Side-chain preferences of a minibinder against a DUF1840 domain-containing protein

Target, the DUF1840 domain-containing protein: MLITFHSKVVAEVLMLTDHAGALLQAAGKSFGDKIPERGVFTVEQLGPAISGIERAIDDYQSSHDKSDEEDDDKAPASPMARMVGLKERAFPLLDMMRQSLAANAEVTWEVSRGW

Starting minibinder, 94 residues: SVYRKYFDVTLEPGLSYEQLVAQLIEKVERILRRKGLEDARPESLWAEPRPDGTEAVTLFFYDGRPFIFFTVIVPKEDVSAMAEAFKQLVRKYQ

Predicted starting complex, target first:
């Protein structure tokens, strides 16, 4: 299932919902098991959303820097493994949010219906 | 710790929308086969504007170990075809 992010100032960003959930929660959205089918970050919400995602990236890297003195255990073994590469996975949405905030534009999303 | 592979993809000029979609899919799948990366799955697509007015479109794939990035430079009007190709790849590999 795909989520599509829209802004009037940048081309759309597409990603799997499995990876978007953690980003949306870091950006300040609350939801249960499912990402809402549609949503918006208003201009007022973009600054806090960007900061939230940036903090999540920093927190993830900090905890992995501290916890791993053993160097060969790189394969994630758990459902939490979707946090692997959080910085790389967050970049497209962060870039859209930064450009949108600079242009006073909203960011919206929609989830593709499953068929 | 994170392995990354980068592939540049070039599309023929002057193609229709449908031809662009088909060519991107064909070239991405050919690279995946040639490199032994058939287990890689599409995860995201985004575009970054370039100074000359074109767009650098990136398709991100993951194979459980390497992060895989396909980059294609297209005119801004062709970004929608790249997005459609990505959607078809997602559907194919679900």
């Amino acid at each position: 299932m795909l989520i599509t992010f829209h802004s009037k100032v940048v081309a759309e960003v597409l990603m799997l919902t499995d990876h978007a959930g953690a980003l949306l929660q870091a950006a300040g959205k609350s939801f249960g098991d499912k990402i809402p089918e549609r949503g918006v970050f208003t201009v007022e919400q973009l600054g806090p959303a960007i900061s939230g995602i940036e903090r999540a990236i920093d927190d993830y890297q900090s905890s992995h820097d501290k916890s791993d003195e053993e160097d060969d255990d790189k394969a994630p073994a758990s459902p939490m493994a979707r946090m692997v590469g959080l910085k790389e996975r967050a970049f497209p949405l962060l870039d859209m949010m930064r450009q949108s905030l600079a242009a006073n534009a909203e960011v919206t999303w929609e989830v593709s219906r499953g068929w | 710790s994170v392995y990354r592979k980068y592939f540049d993809v070039t599309l023929e000029p002057g193609l229709s929308y449908e031809q662009l979609v088909a060519q991107l899919i064909e070239k991405v799948e050919r690279i995946l086969r040639r490199k032994g990366l058939e287990d890689a799955r599409p995860e995201s697509l985004w575009a970054e504007p370039r100074p000359d007015g074109t767009e650098a479109v990136t398709l991100f794939f993951y194979d459980g170990r390497p992060f895989i990035f396909f980059t294609v430079i297209v005119p801004k009007e062709d970004v929608s075809a790249m997005a459609e190709a990505f959607k078809q790849l997602v559907r194919k590999y679900q």

The site centred on a target strand running from Val13 to Leu16. Binder strand 2 paired with it through backbone hydrogen bonds, from Glu43 to target Leu16 and from Leu45 to target Leu14. Binder helix 2 covered a hydrophobic patch formed by target Leu2 and Leu14. The binder's sheet met a target helix bearing Glu88, Arg89, Phe91 and Pro92, with a salt bridge between binder Arg4 and target Glu88.

All structures here were computer models, and the effects on binding were predicted from them, not measured. Every substitution was in the binder, and each mutant was compared with the parent, meaning the best design up to that point.

1. Glu43Val + Phe67Lys + Phe86Val. Glu43 had touched target Leu16, hydrogen-bonded to His19 and formed a salt bridge with Arg89. Phe67 had rested against target Val84, Gly85 and Glu88, and Phe86 against target Leu2 and Leu14. The combination was predicted to be severely damaging. No reliable bound arrangement emerged, and with several contact points altered together, the loss could not be assigned to any one.

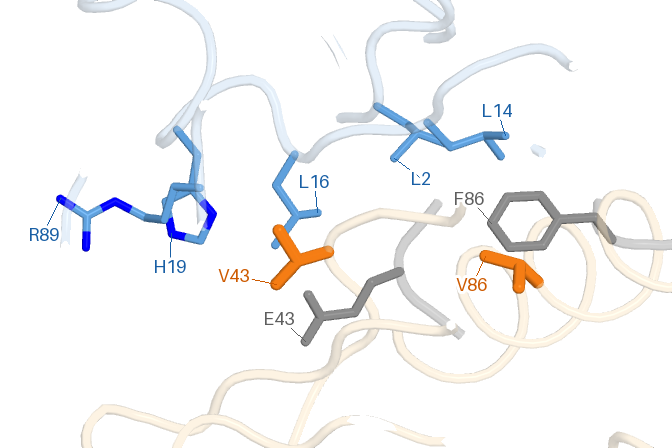
Glu43Val and Phe86Val near target Leu2, Leu14, Leu16, His19 and Arg89, with old side chains gray, new ones orange and target residues blue. These views use one predicted model apiece and draw its polar contacts as dashes; only those that persist from model to model count as bonds in the text.

2. Phe86Asp replaced the ring that covered target Leu2 and Leu14. This mutant underperformed badly in silico, and its placement on the target was uncertain. A carboxylate is costly to strip of water and gets nothing back from leucines, which probably explained the loss.

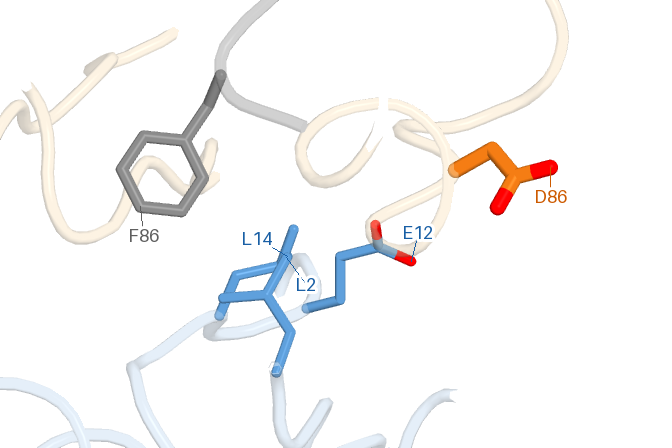
Phe86Asp superimposed on the parent's pose, beside target Leu2, Glu12 and Leu14.

3. Glu48Ala shortened a strand 2 side chain that had leaned on target Phe91. It was predicted to improve binding greatly and became the parent. Ala48 made no consistent contact with the target, so no new interaction accounted for the gain. Removing a charge from beside a hydrophobic ring may have helped.

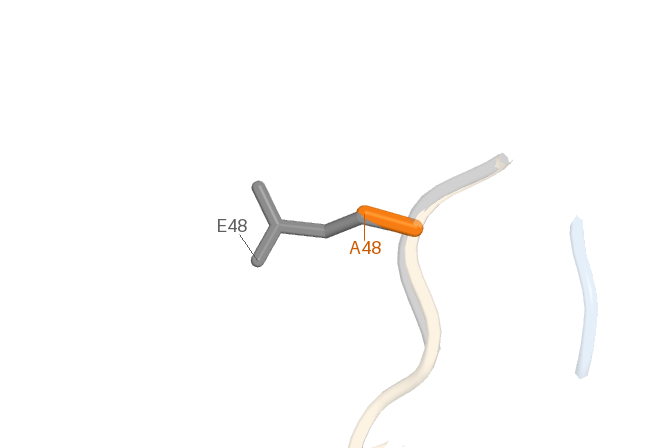
Glu48Ala with the old binder superimposed on the new pose, and no target residue near enough to draw.

4. Tyr62Arg changed a strand 3 residue that had only grazed target Arg89. The substitution was predicted to impair binding. Arg62 brought its positive charge close to that arginine, and binder Phe60 lost its contact with it. Repulsion may have contributed, as may the loss of an aromatic ring that supported its neighbours.

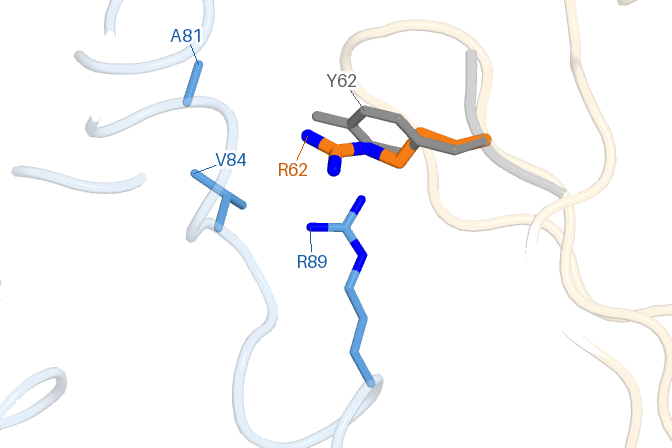
Tyr62Arg near target Ala81, Val84 and Arg89, with the old binder superimposed on the new pose.

5. Ala83Gly removed a helix 2 methyl group in light contact with target Glu12 and Leu14. It was predicted to be tolerated, and the parent stayed as it was. The binder shifted on the target, with Gly83 still brushing target Leu14, which suggested that the methyl had contributed little.

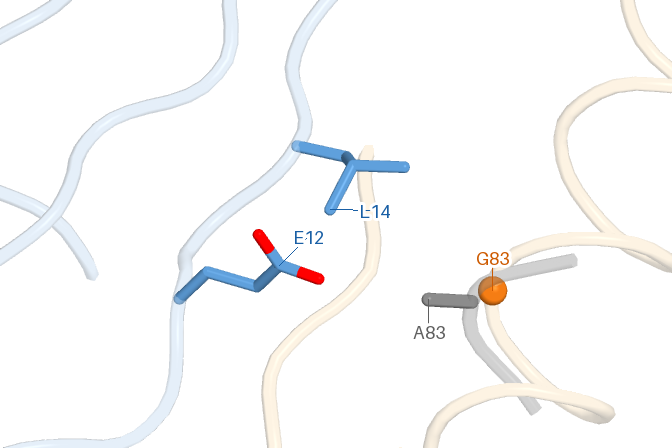
Ala83Gly beside target Glu12 and Leu14.

6. Lys5Glu + Phe67Glu + Phe86Val. Lys5 had no regular partner on the target, while Phe67 lay against target Val84 and Gly85, and Phe86 against target Leu2 and Leu14. Together these were predicted to destabilize the complex greatly. The model gave no dependable binding geometry. Losing both aromatic contacts was a plausible cause, although the substitutions were not separated.

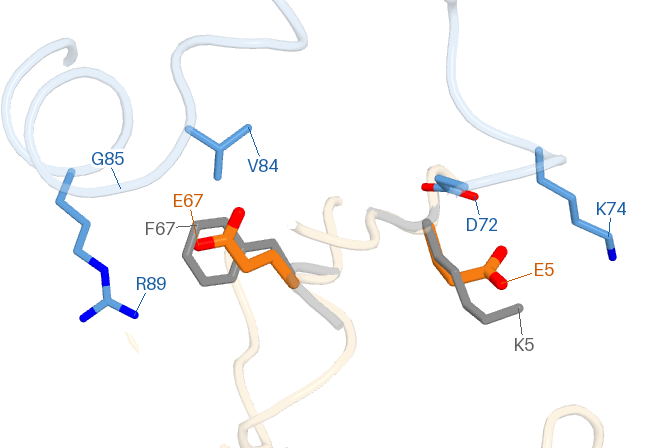
Phe67Glu and Lys5Glu superimposed on the parent's pose, with target Asp72, Lys74, Val84, Gly85 and Arg89.

7. Phe60Gln exchanged a strand 3 ring that had pressed against target Arg89 for a neutral amide. The mutant outperformed the parent in silico, and Gln60 was carried forward alongside Ala48. The glutamine only skimmed target Glu88 and Arg89, while binder Phe67 gained contact with target Arg89 and left Val84. Binder Glu43 lost its hydrogen bond to target His19, and binder Ser44 its contact with target Met15. A polar side chain may simply have suited this charged surface better.

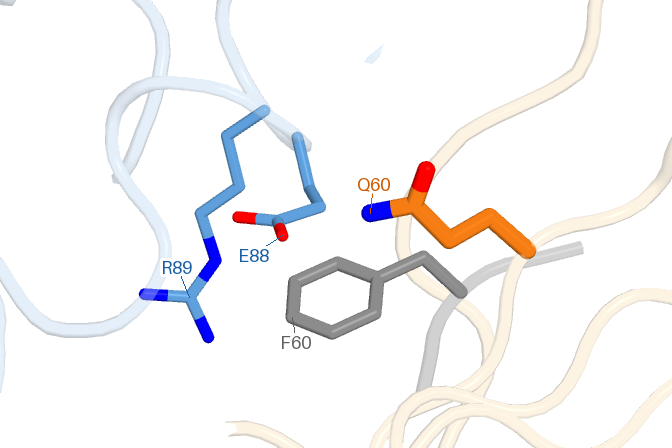
Phe60Gln beside target Glu88 and Arg89.

8. Trp46Val replaced the strand 2 indole that lay over target Phe91 and Pro92. It was predicted to be highly damaging. Val46 touched target Val13 and Pro92 but no longer reached Phe91, and binder Val90 lost contact with target Trp115. A new backbone hydrogen bond from binder Ala47 to target Glu12 did not compensate, nor did the return of binder Ser44 to target Met15. The broad aromatic surface was probably what mattered.

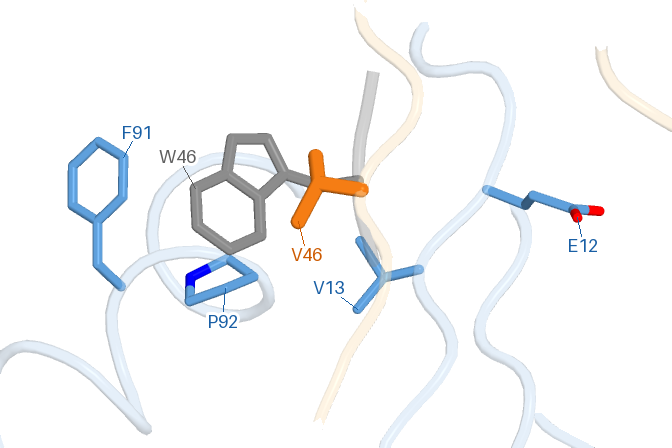
Trp46Val with target Glu12, Val13, Phe91 and Pro92.

9. Gln94Leu altered the binder's last residue, which had touched target Trp115. Predicted binding was essentially unchanged, and the substitution was not kept. Leu94 had no lasting target contact, so this terminal interaction appeared dispensable.

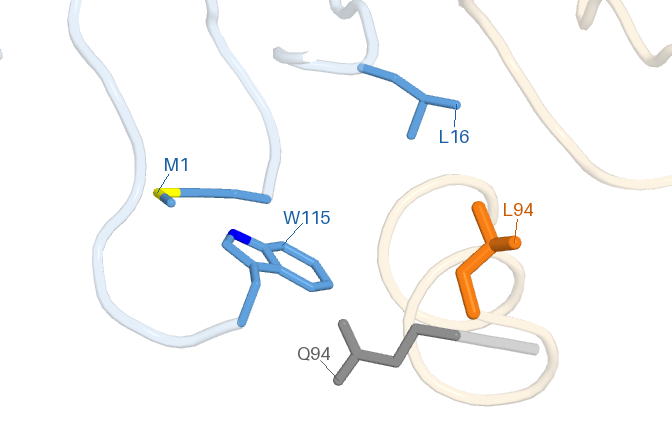
Gln94Leu with target Met1, Leu16 and Trp115.

10. Ala47Lys lengthened a strand 2 residue that had just reached target Ala11. In silico, the mutant underperformed. Lys47 made fuller contact with that alanine, so the contacts did not explain the loss, though a charge without a partner may have been a liability.

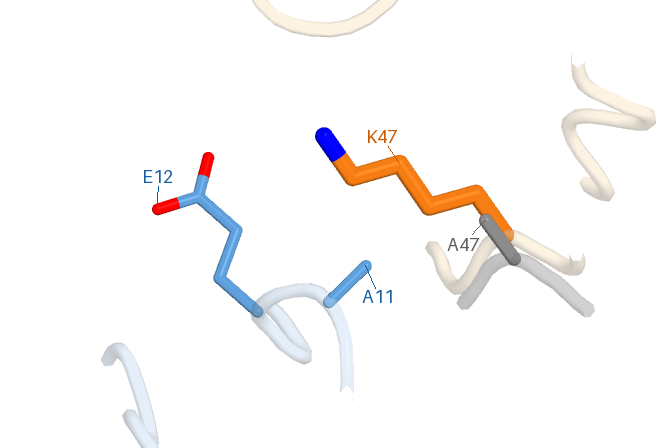
Ala47Lys beside target Ala11 and Glu12.

11. Val90Ala trimmed a helix 2 side chain that sat against target Leu2 and Trp115. This was predicted to destabilize the complex. Ala90 kept both partners, while binder Glu43 lost its packing against target Leu16. The smaller side chain presumably buried less of the hydrophobic patch.

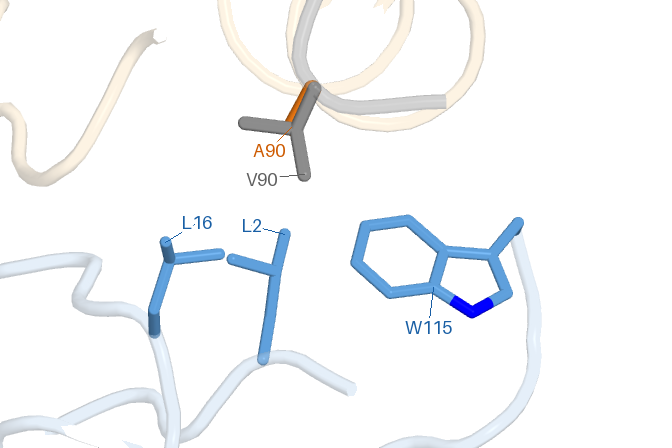
Val90Ala with target Leu2, Leu16 and Trp115.

12. Leu45Glu + Trp46Val + Gln60Lys. Leu45 had both packed against target Leu14 and paired with its backbone. Trp46 had covered target Phe91 and Pro92, and Gln60 had lightly touched target Glu88 and Arg89. The set was predicted to impair binding severely, and no trustworthy complex was obtained. Trp46Val had been very costly alone. An acid beside target Leu14 and a lysine near target Arg89 might have added to that.

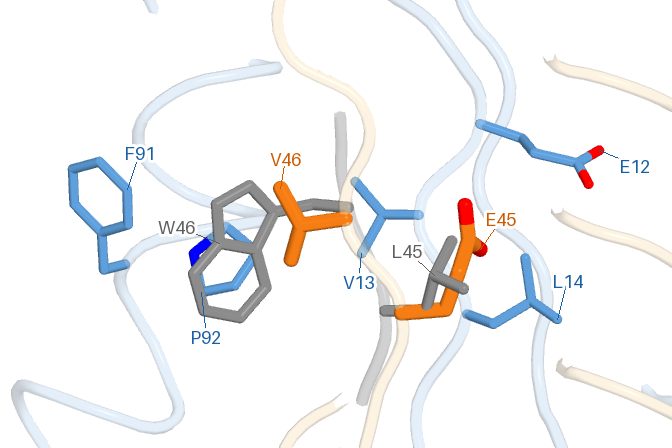
Trp46Val and Leu45Glu superimposed on the parent's pose, with target Glu12, Val13, Leu14, Phe91 and Pro92.

13. Tyr62Glu put an acid where the tyrosine had made glancing contact with target Val84 and Arg89. It was predicted to be damaging. Glu62 hardly reached target Arg89, and binder Trp46 came off target Phe91, although binder Glu43, Ser44 and Val90 regained interactions with target His19, Met15 and Leu16, respectively. Since both charges had fared poorly at position 62, the ring probably helped to hold nearby side chains in place.

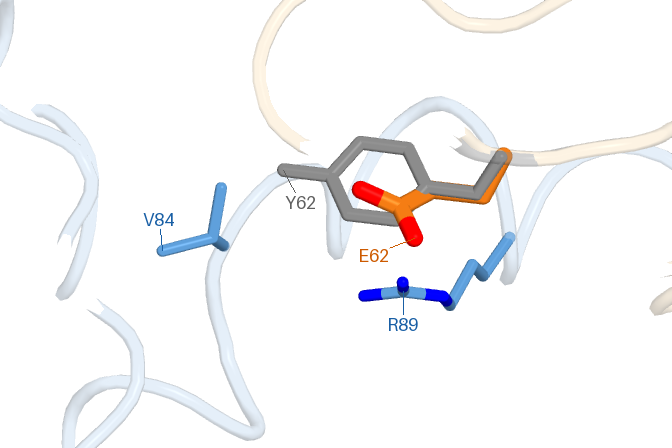
Tyr62Glu near target Val84 and Arg89.

14. Phe67Tyr added a hydroxyl to the strand 4 ring lying against target Gly85, Glu88 and Arg89. The mutant underperformed the parent in silico. Tyr67 stayed on target Gly85 and Glu88 but traded packing against Arg89 for a hydrogen bond to it. That bond may not have repaid the cost of taking the hydroxyl out of water.

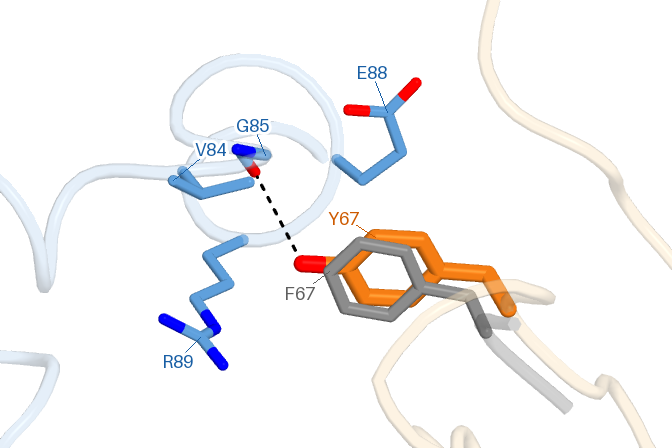
Phe67Tyr with target Val84, Gly85, Glu88 and Arg89.

15. Arg91Lys swapped one basic residue for another where helix 2 met target Trp115. The exchange was predicted to be neutral, and the parent kept its arginine. Lys91 lay against the same tryptophan, suggesting that either long side chain could serve.

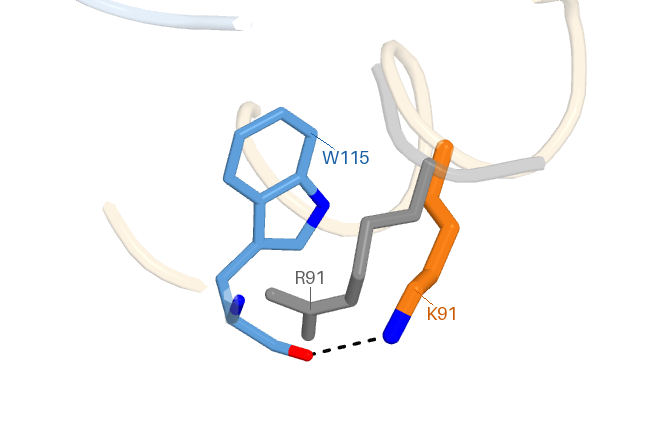
Arg91Lys beside target Trp115.

16. Ala48Glu + Pro66Ala + Ala83Gln. Neither Ala48 nor Pro66 had a persistent target contact, and Ala83 had only brushed target Glu12 and Leu14. The combination was predicted to be advantageous, and all three substitutions passed into the new parent. Gln83 settled against target Leu14, binder Ser44 against target Met15 and binder Val90 against target Leu16. Ala66 made no regular contact, and the restored Glu48 sat near the like-charged target Asp95. Better coverage of the target strand could have explained the gain, but no substitution was isolated. Given mutant 3, the glutamate may have been a cost that the others outweighed.

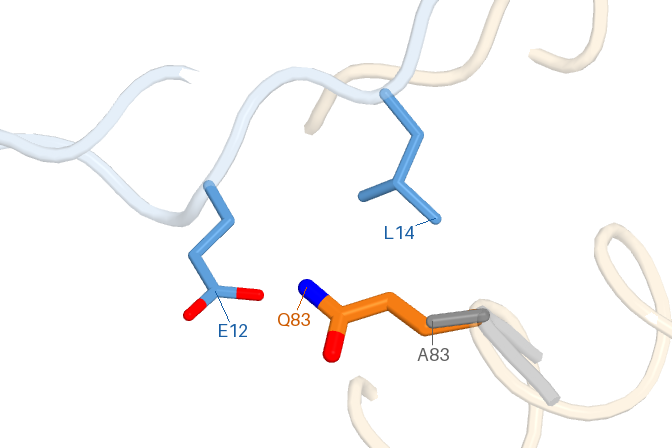
Ala83Gln beside target Glu12 and Leu14.

17. Glu43Asp shortened the acid that lay along target Leu16 and His19 and formed a salt bridge with Arg89. It was predicted to impair binding. Asp43 kept the backbone hydrogen bond and the salt bridge, pressed against target Arg89 and hydrogen-bonded to His19. It no longer packed against target Leu16 or His19, however, which suggested that glutamate's extra methylene was useful.

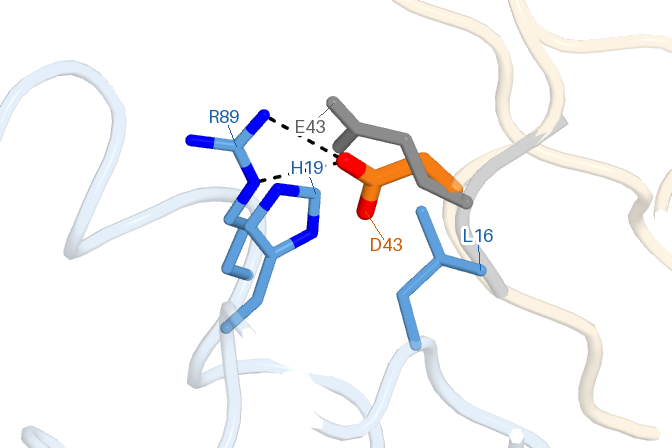
Glu43Asp with target Leu16, His19 and Arg89.

18. Glu43Val + Trp46Tyr + Arg91Lys. Glu43 had engaged target Leu16, His19 and Arg89, Trp46 had covered target Phe91 and Pro92, and Arg91 had touched target Trp115. The mutant underperformed in silico. Tyr46 and Lys91 retained those partners, and binder Gln60 gained a hydrogen bond to the backbone of target Glu88. Val43 kept the strand pairing and contact with target His19, but lost the salt bridge and the packing against target Leu16. That made position 43 a reasonable suspect, although the smaller ring at 46 could not be excluded.

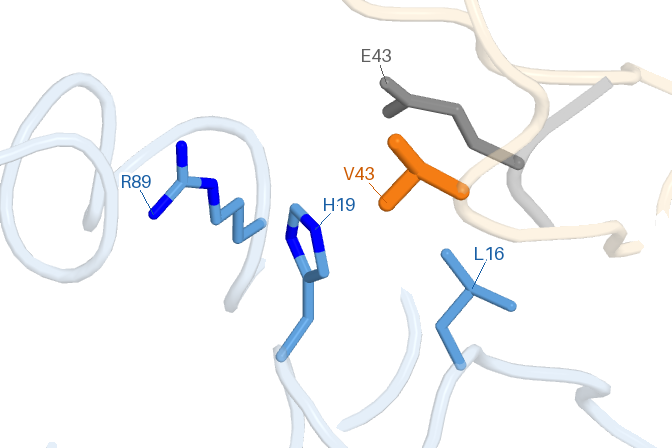
Glu43Val with target Leu16, His19 and Arg89.

19. Val2Met extended a residue near the binder's N terminus that had skirted target Val84 and Gly85. It was predicted to be tolerated without clear benefit, and the parent was retained. Met2 made closer contact with target Val84 and Glu88, but fixing a flexible side chain in place may have offset any gain.

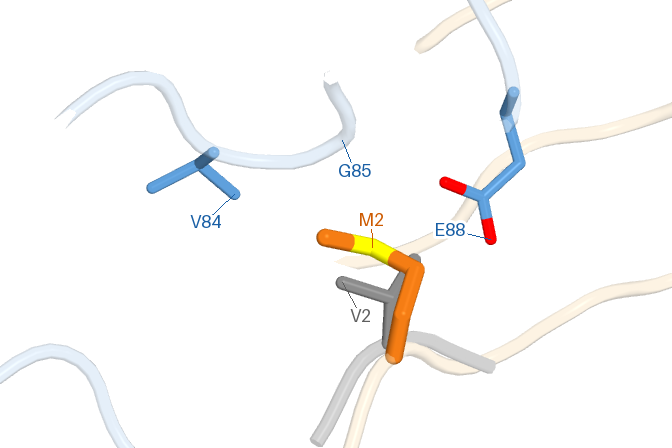
Val2Met with target Val84, Gly85 and Glu88.

The best design overall was mutant 16, which differed from the start by Phe60Gln + Pro66Ala + Ala83Gln, position 48 having returned to glutamate. It far outperformed the starting design in silico, and its interface was modelled with confidence.

Its sequence: SVYRKYFDVTLEPGLSYEQLVAQLIEKVERILRRKGLEDARPESLWAEPRPDGTEAVTLQFYDGRAFIFFTVIVPKEDVSAMQEAFKQLVRKYQ

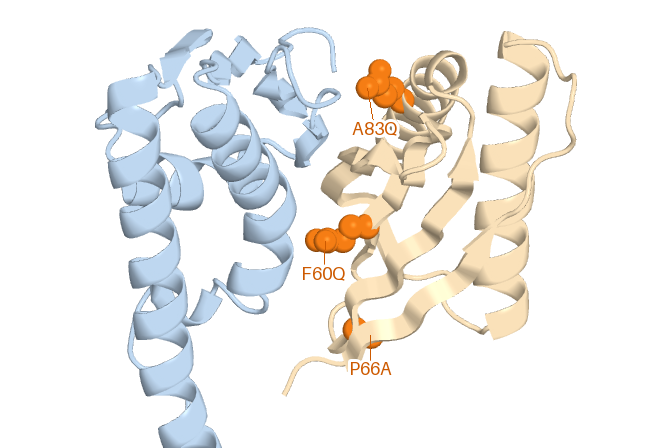
The whole final complex, with the target pale blue, the binder pale orange and side chains that differ from the start as orange spheres.

Against this target, the predictions favored a binder that paired its backbone with target Leu14 and Leu16 through positions 45 and 43, then covered the hydrophobic surfaces nearby. That meant a large aromatic, Trp46, over target Phe91 and Pro92, with Phe86 and Val90 on the target's leucine patch and Phe67 against target Gly85, Glu88 and Arg89. Among polar residues, they favored Glu43 for its reach and its salt bridge to target Arg89, and neutral Gln60 beside target Glu88 and Arg89. Binder Gln83 and Ala66 were supported only in combination, and the one isolated comparison at position 48 preferred alanine to glutamate.

The predictions disfavored an acid at binder position 86, either charge in place of Tyr62, lysine at 47, a hydroxyl on Phe67, and smaller side chains at 43, 46 or 90. Binder positions 2, 91 and 94 accepted the substitutions tried, so they looked like the safest places to vary.